# Redesigning a nanobody against an acyl carrier protein

The nanobody covered a patch of helices and loops on an acyl carrier protein from Actinomyces, where leucines and prolines lay among serine, threonine and charged side chains.

Target sequence: MAEQSNDDVLAVITQIVSEESGVDAEDITRSTTFAQDLDVDSLGLLTIATQVEERFGVALDDSLIPTLPTVGALVDLVTAKRA

Starting nanobody: EVQLLESGGGEVQPGGSLRLSCAASGFTFSKYFMSWYRQAPGKQREWVSTIFTEGLPLYAESVKGRFTISRDNAKNTLYLQMSSLRAEDTAVYYCAAIAEGKMIYGGDDDDPGGYWGQGTLVTVKP

A model of the two together, with the target as the first chain:
Amino acid sequence: MAEQSNDDVLAVITQIVSEESGVDAEDITRSTTFAQDLDVDSLGLLTIATQVEERFGVALDDSLIPTLPTVGALVDLVTAKRA
Amino acid sequence: EVQLLESGGGEVQPGGSLRLSCAASGFTFSKYFMSWYRQAPGKQREWVSTIFTEGLPLYAESVKGRFTISRDNAKNTLYLQMSSLRAEDTAVYYCAAIAEGKMIYGGDDDDPGGYWGQGTLVTVKP
């Protein structure tokens, strides 16, 4: 299977976030906040993190996910962990 | 008793630099990831930067390339070096500590392992 670029990380995470939040992927940017813009609570954020771990094969530290309130921060974390 | 004491706030001209410090006590600093948040008057609190227990920094898009977060575990101190400051950076800046392994945000199951300082005001004059 072809491995994806960093741009694919954003695309995949955006889709996961869109599905969890119910917000269209077109309305989600790197600056989008989980809590304020997407109304995603702690359980929703854990669900997103779990799916991200499964899709990318990375281990995220659950304790940091709630402190990274933007989609772009999550993308950058995943990108760093894949390296 | 847990304390997070921010300092280094003040008034600065646009394009200027400022260094914030957060002195921590009452917990095992090296076991917590540390964050800076900010809140402008009348606005919601905004995440600025987080530094992991192992030193990996992450930044909000609005501050990338201008702000640098660091920590000194020997001194139990968190820093934020701010440069190229703009009027939009004017806010009260808060230091926060979150225990590794806890999901704490906004306090659904407020875990006493999440701690916040009282803030230091940064004003970038027009």

All structures and binding effects here are model predictions, not experimental findings.

## Trial 1: Leu56Glu

Predicted binding after Leu56Glu was reduced. In CDR2, Leu56 had rested against the target's Ala80, whereas the variant could not be placed reliably. A carboxylate probably suited this nonpolar spot poorly. The starting sequence remained the working design.

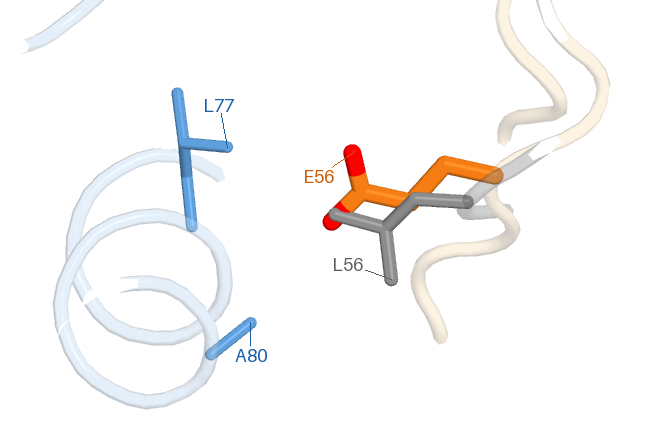
Leu56Glu beside target Leu77 and Ala80, with the old side chain gray, the new one orange and target residues blue. In every panel, a dashed line is a polar contact in that particular model; the discussion ignores those that don't recur across predictions.

## Trial 2: Ser35Thr, Thr50Ala, Ala99Gly

Following Ser35Thr, Thr50Ala and Ala99Gly, the nanobody was predicted to bind more weakly. Ser35 in CDR1 had made no lasting contact, while Thr50 in CDR2 and Ala99 in CDR3 had only grazed target Thr67 and Ser63, respectively. Such light contacts did not explain why the variant lacked a dependable pose. It was dropped.

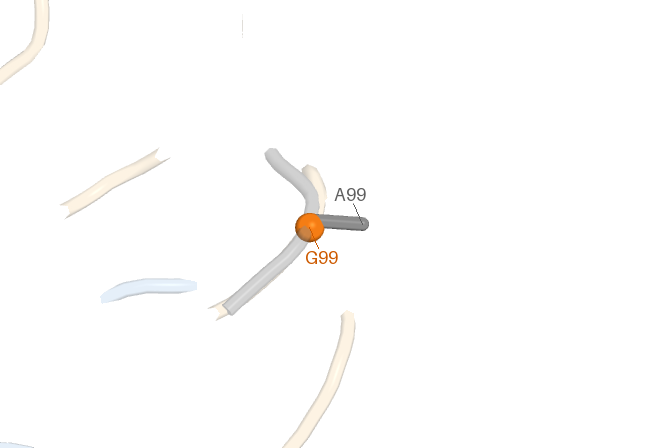
Ala99Gly laid onto the working design's pose, with no target residue near enough to draw.

## Trial 3: Phe33Tyr

Against the working design, Phe33Tyr left predicted binding about the same. Both CDR1 rings lay against target Ser63 and Leu64, and tyrosine added a hydrogen bond to Asp61. The binder's Trp47 and Leu58 lost contact with target Leu68, however, perhaps cancelling that gain. Phenylalanine stayed.

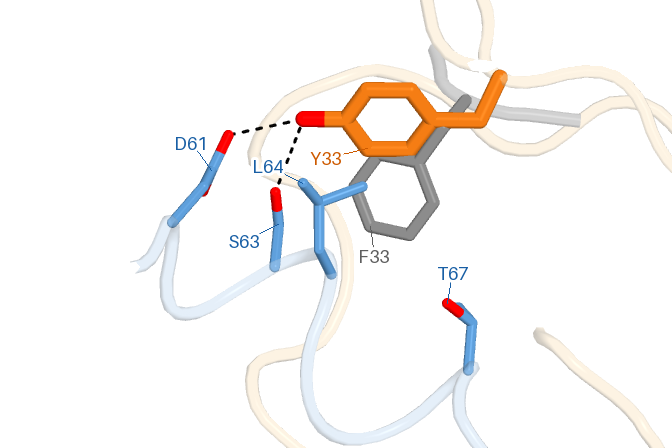
Phe33Tyr with target Asp61, Ser63, Leu64 and Thr67.

## Trial 4: Glu100Ile

Glu100Ile appeared detrimental to modelled binding. It removed a CDR3 negative charge near the target's Asp61, which might have eased repulsion, yet no convincing complex emerged. A branched, nonpolar side chain may have fitted these polar surroundings badly. Glutamate was retained.

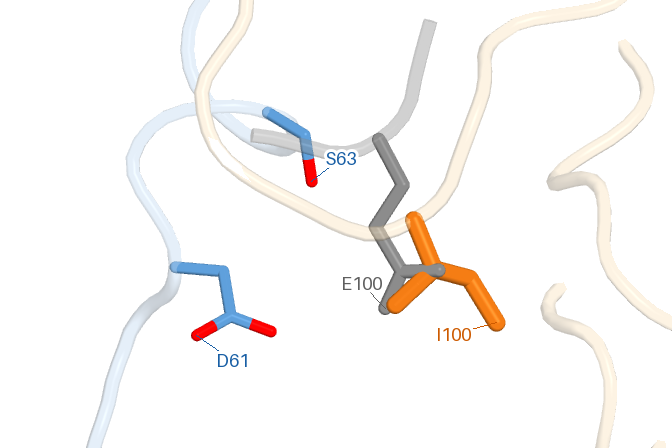
Glu100Ile with target Asp61 and Ser63.

## Trial 5: Phe33Arg, Thr50Glu, Phe52Val, Tyr105Leu

The variant with Phe33Arg, Thr50Glu, Phe52Val and Tyr105Leu was expected to bind less avidly than the working design. Phe33 had covered target Ser63 and Leu64, and CDR2's Phe52 had covered Leu64 and Leu77. Thr50 and CDR3's Tyr105 had merely brushed target Thr67 and Ser42, respectively. Removing rings while adding charges near the leucines may explain the variant's uncertain placement, though no single change could be blamed. None was kept.

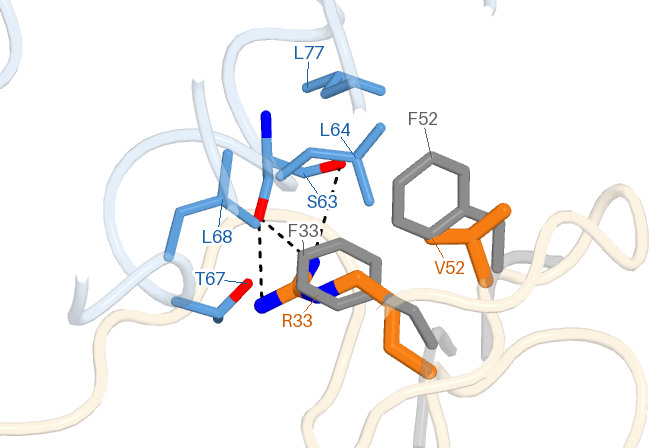
Phe33Arg and Phe52Val with target Ser63, Leu64, Thr67, Leu68 and Leu77.

## Trial 6: Phe33Met, Glu100Arg, Gly101Leu, Ile104Tyr

Our model estimated that Phe33Met, Glu100Arg, Gly101Leu and Ile104Tyr together diminished binding. Besides replacing the ring on target Leu64 and reversing the charge near Asp61, they altered CDR3's Gly101, which had a backbone hydrogen bond to target Ser63, and Ile104, which skimmed Pro66. Added bulk may have crowded the loop, but there was no reliable pose to check. The set was discarded.

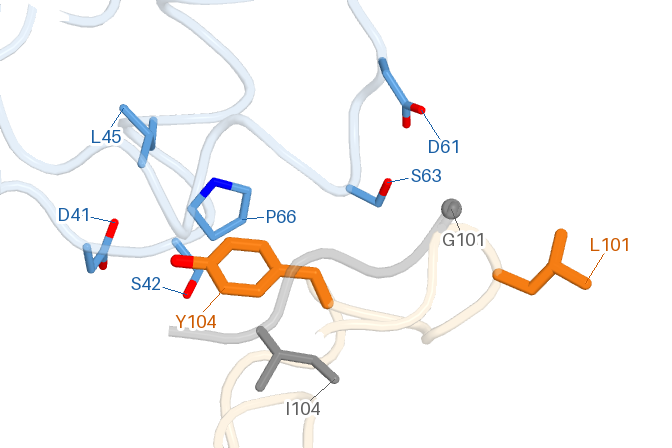
Ile104Tyr and Gly101Leu laid onto the working design's pose, with target residues including Ser42, Asp61, Ser63 and Pro66.

## Trial 7: Phe33Leu, Phe52Arg, Lys102Leu

Computed binding fell after Phe33Leu, Phe52Arg and Lys102Leu. Both phenylalanines had leaned on target Leu64, while Lys102 in CDR3 had scarcely reached Asp62 and Ser63. The variant found no settled position, possibly because it lost both rings and brought a charge to the leucine patch. The working design stood.

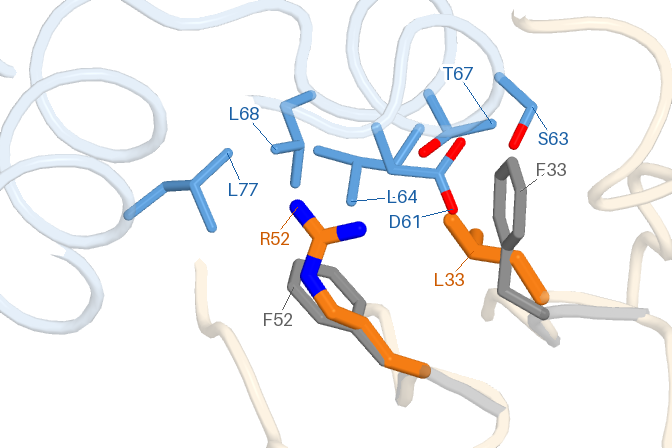
Phe52Arg and Phe33Leu laid onto the working design's pose, with target residues including Ser63, Leu64, Leu68 and Leu77.

## Trial 8: Thr50Arg

Following Thr50Arg, the nanobody was expected to bind more weakly. Threonine had lightly touched target Thr67, and with arginine the complex became uncertain. There was probably little room for a long, charged side chain, and threonine stayed.

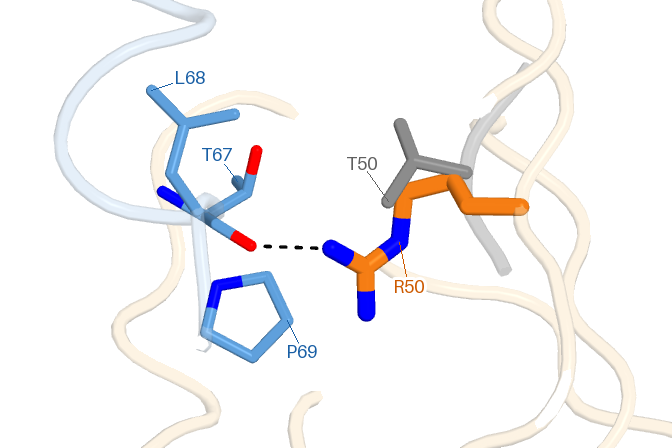
Thr50Arg with target Thr67, Leu68 and Pro69.

## Trial 9: Ser35Tyr, Glu100Asp, Gly101Lys

Ser35Tyr, Glu100Asp and Gly101Lys were predicted to make a poorer binder than the working design. Ser35 had lacked a steady partner, aspartate preserved the charge that had sat near target Asp61, and lysine replaced the glycine bonded to target Ser63. No trustworthy pose resulted. As in trial 6, losing glycine was a plausible but unisolated cause. The changes were dropped.

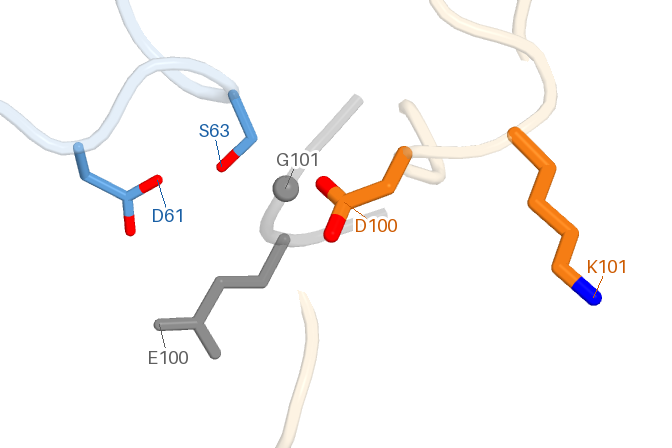
Gly101Lys and Glu100Asp laid onto the working design's pose, with target Asp61 and Ser63.

## Trial 10: Phe33His, Asp109Leu, Gly113Tyr

Phe33His, Asp109Leu and Gly113Tyr appeared beneficial to predicted binding. Histidine kept a ring against target Ser63 and Leu64 and added a hydrogen bond to Ser63. At previously unengaged CDR3 positions, Leu109 met target Ser42 and Tyr113 grazed Pro66 and Thr67. The binder's Thr50 settled against Thr67, although Trp47 and Leu58 left target Leu68. The polar ring and broader coverage may both have helped. This became the working design.

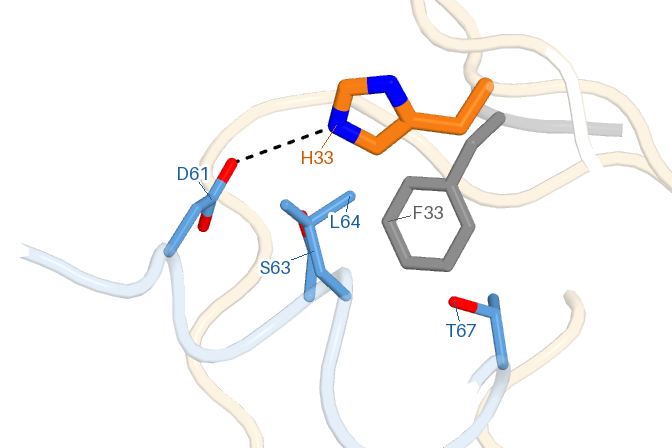
Phe33His with target Asp61, Ser63, Leu64 and Thr67.

## Trial 11: Leu56Phe

The Leu56Phe variant was expected to bind about as well as the working design. Phenylalanine sat on target Ala80 as leucine had, while the binder's Thr50 lost its packing against Thr67. The larger nonpolar group seemed to offer nothing extra, and leucine stayed.

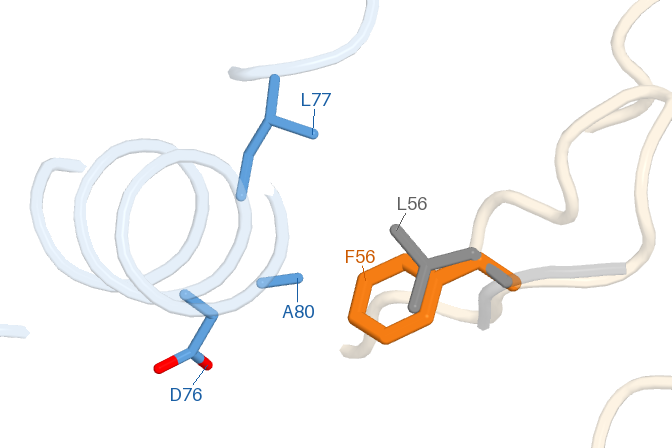
Leu56Phe with target Asp76, Leu77 and Ala80.

## Trial 12: Leu58Phe

Our model estimated that Leu58Phe boosted binding. This CDR2 position kept its contacts with target Asp76 and Leu77 and regained Leu68. Framework Trp47 also came against target Leu68 and Thr70 and hydrogen-bonded to the Thr67 backbone. The broader ring probably filled the space over the leucines better. The change was carried forward.

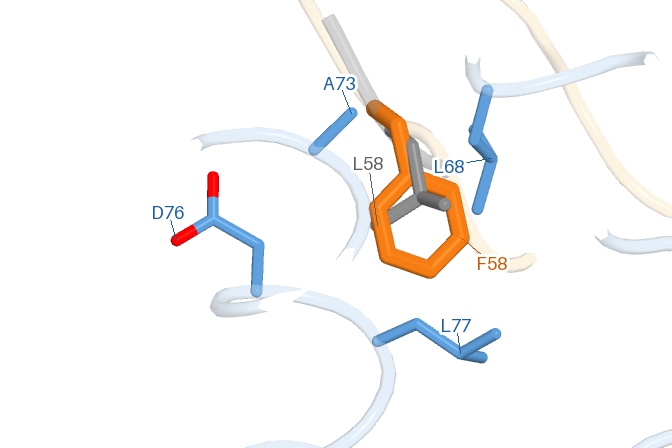
Leu58Phe with target Leu68, Ala73, Asp76 and Leu77.

## Trial 13: Met34Leu, Phe52Ala, Asp110Tyr, Gly114Ala

Predicted binding after Met34Leu, Phe52Ala, Asp110Tyr and Gly114Ala improved greatly. In CDR3, Asp110 had lacked a stable contact, but Tyr110 lay against target Ala35 and Asp41 and hydrogen-bonded to the backbone of Val40 and Asp41. Ala52 retained target Leu64 while giving up Leu68 and Leu77. Binder positions 34 and 114 stayed unengaged. His33 gained a hydrogen bond to target Asp61, though Glu100 again approached that like charge.

Replacing an acid with a hydrogen-bonding ring beside Asp41 seemed the likeliest benefit, but it was not tested alone. All four changes entered the working design.

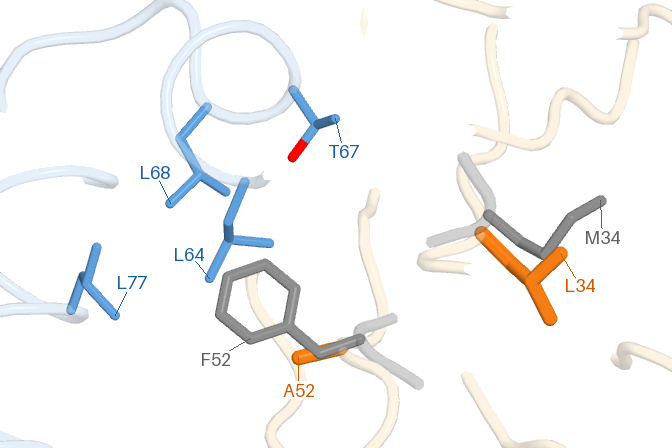
Phe52Ala and Met34Leu with target Leu64, Thr67, Leu68 and Leu77.

## Trial 14: His33Tyr, Leu56Trp, Tyr110Lys

Following His33Tyr, Leu56Trp and Tyr110Lys, the nanobody was predicted to bind far more weakly. Its pose shifted, and Lys110 held none of tyrosine's contacts. Tyr33 lost target Asp61 and Leu64, lying against Ser63 and Thr67 and bonding to the Ser63 backbone. Trp56 reached target Leu77 as well as Ala80. The binder's Trp47 and Thr50 lost their hydrogen bonds to Thr67, and its Glu54 neared the similarly charged Asp61. Losing Tyr110 probably mattered, though the larger rings could also have displaced the binder. Nothing was kept.

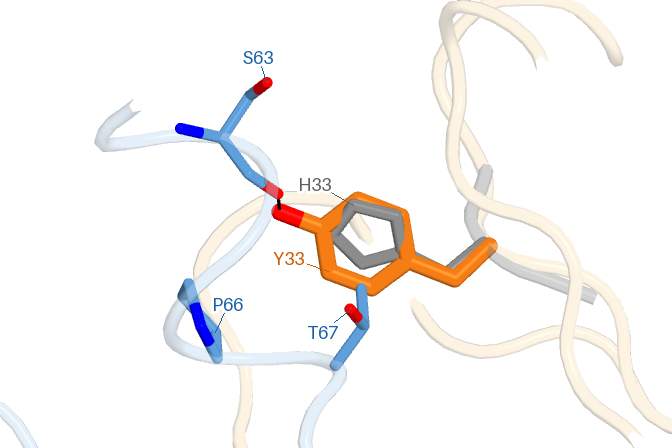
His33Tyr with target Ser63, Pro66 and Thr67, the earlier binder laid onto the variant's pose.

## Trial 15: Lys102Ala, Ile104Leu, Leu109Asp

Against the working design, Lys102Ala, Ile104Leu and Leu109Asp left computed binding essentially unchanged. Position 102 still brushed target Ser63, and Leu104 only skimmed Ser42, Asp62 and Pro66, where isoleucine had pressed on Pro66. Asp109 lost leucine's contacts with target Ser42, Leu46 and Pro66, suggesting that these were dispensable here. The changes were not adopted.

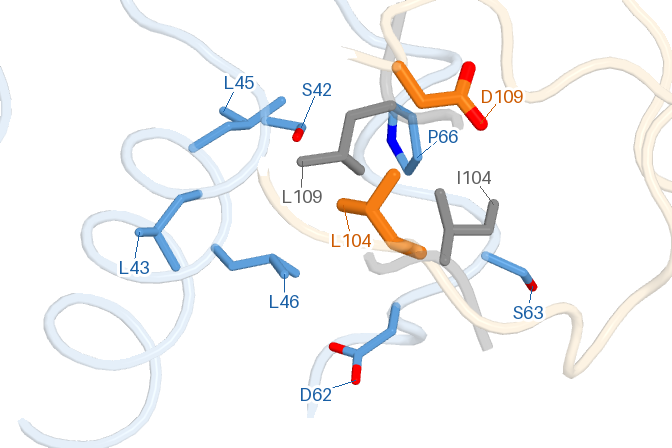
Ile104Leu and Leu109Asp with target residues including Ser42, Leu46, Asp62 and Pro66.

## Trial 16: Glu100Gln

Glu100Gln appeared inconsequential for predicted binding. Glutamine removed the like charge beside target Asp61 and made only glancing contact with Asp61 and Ser63. Together with trial 4, this suggested that polarity mattered more here than relieving repulsion. Glutamate stayed.

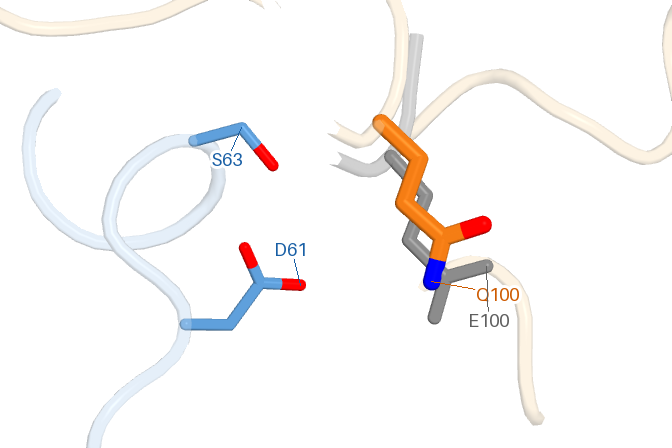
Glu100Gln with target Asp61 and Ser63.

## The resulting design

The best design came from trial 13 and was predicted to bind far better than the start, with a confidently modelled interface. It carried Phe33His, Met34Leu, Phe52Ala, Leu58Phe, Asp109Leu, Asp110Tyr, Gly113Tyr and Gly114Ala.

Final nanobody: EVQLLESGGGEVQPGGSLRLSCAASGFTFSKYHLSWYRQAPGKQREWVSTIATEGLPFYAESVKGRFTISRDNAKNTLYLQMSSLRAEDTAVYYCAAIAEGKMIYGGDLYDPYAYWGQGTLVTVKP

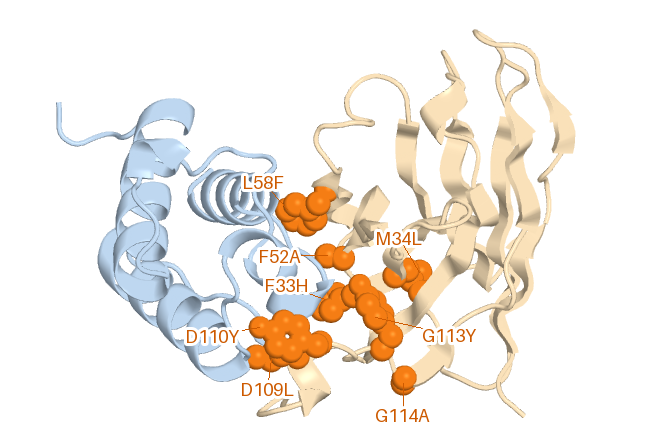
The final complex, with the target pale blue, the binder pale orange and side chains differing from the start as orange spheres.

## What this target wants from a binder

The predictions favored rings matched to their surroundings: Phe58 over target Leu68 and Leu77, His33 bonding to Asp61 and Ser63, and Tyr110 reaching the Val40 and Asp41 backbone. Only the benefit of Phe58 was isolated. In the favored pose, the binder's Trp47 and Thr50 held the target's Thr67 backbone, Gly101 bonded to Ser63, and framework Glu61 and Lys64 formed salt bridges with target Arg30 and Asp76, respectively.

They also favored a nonpolar residue at binder position 56, a compact threonine at 50, and glutamate or glutamine at 100. Alanine sufficed at 52 in the final context, and positions 102, 104 and 109 tolerated some variation. The predictions argued against an acid at 56, arginine at 50 and isoleucine at 100 and, less certainly because other changes came alongside, against enlarging Gly101 or replacing Tyr110 with lysine.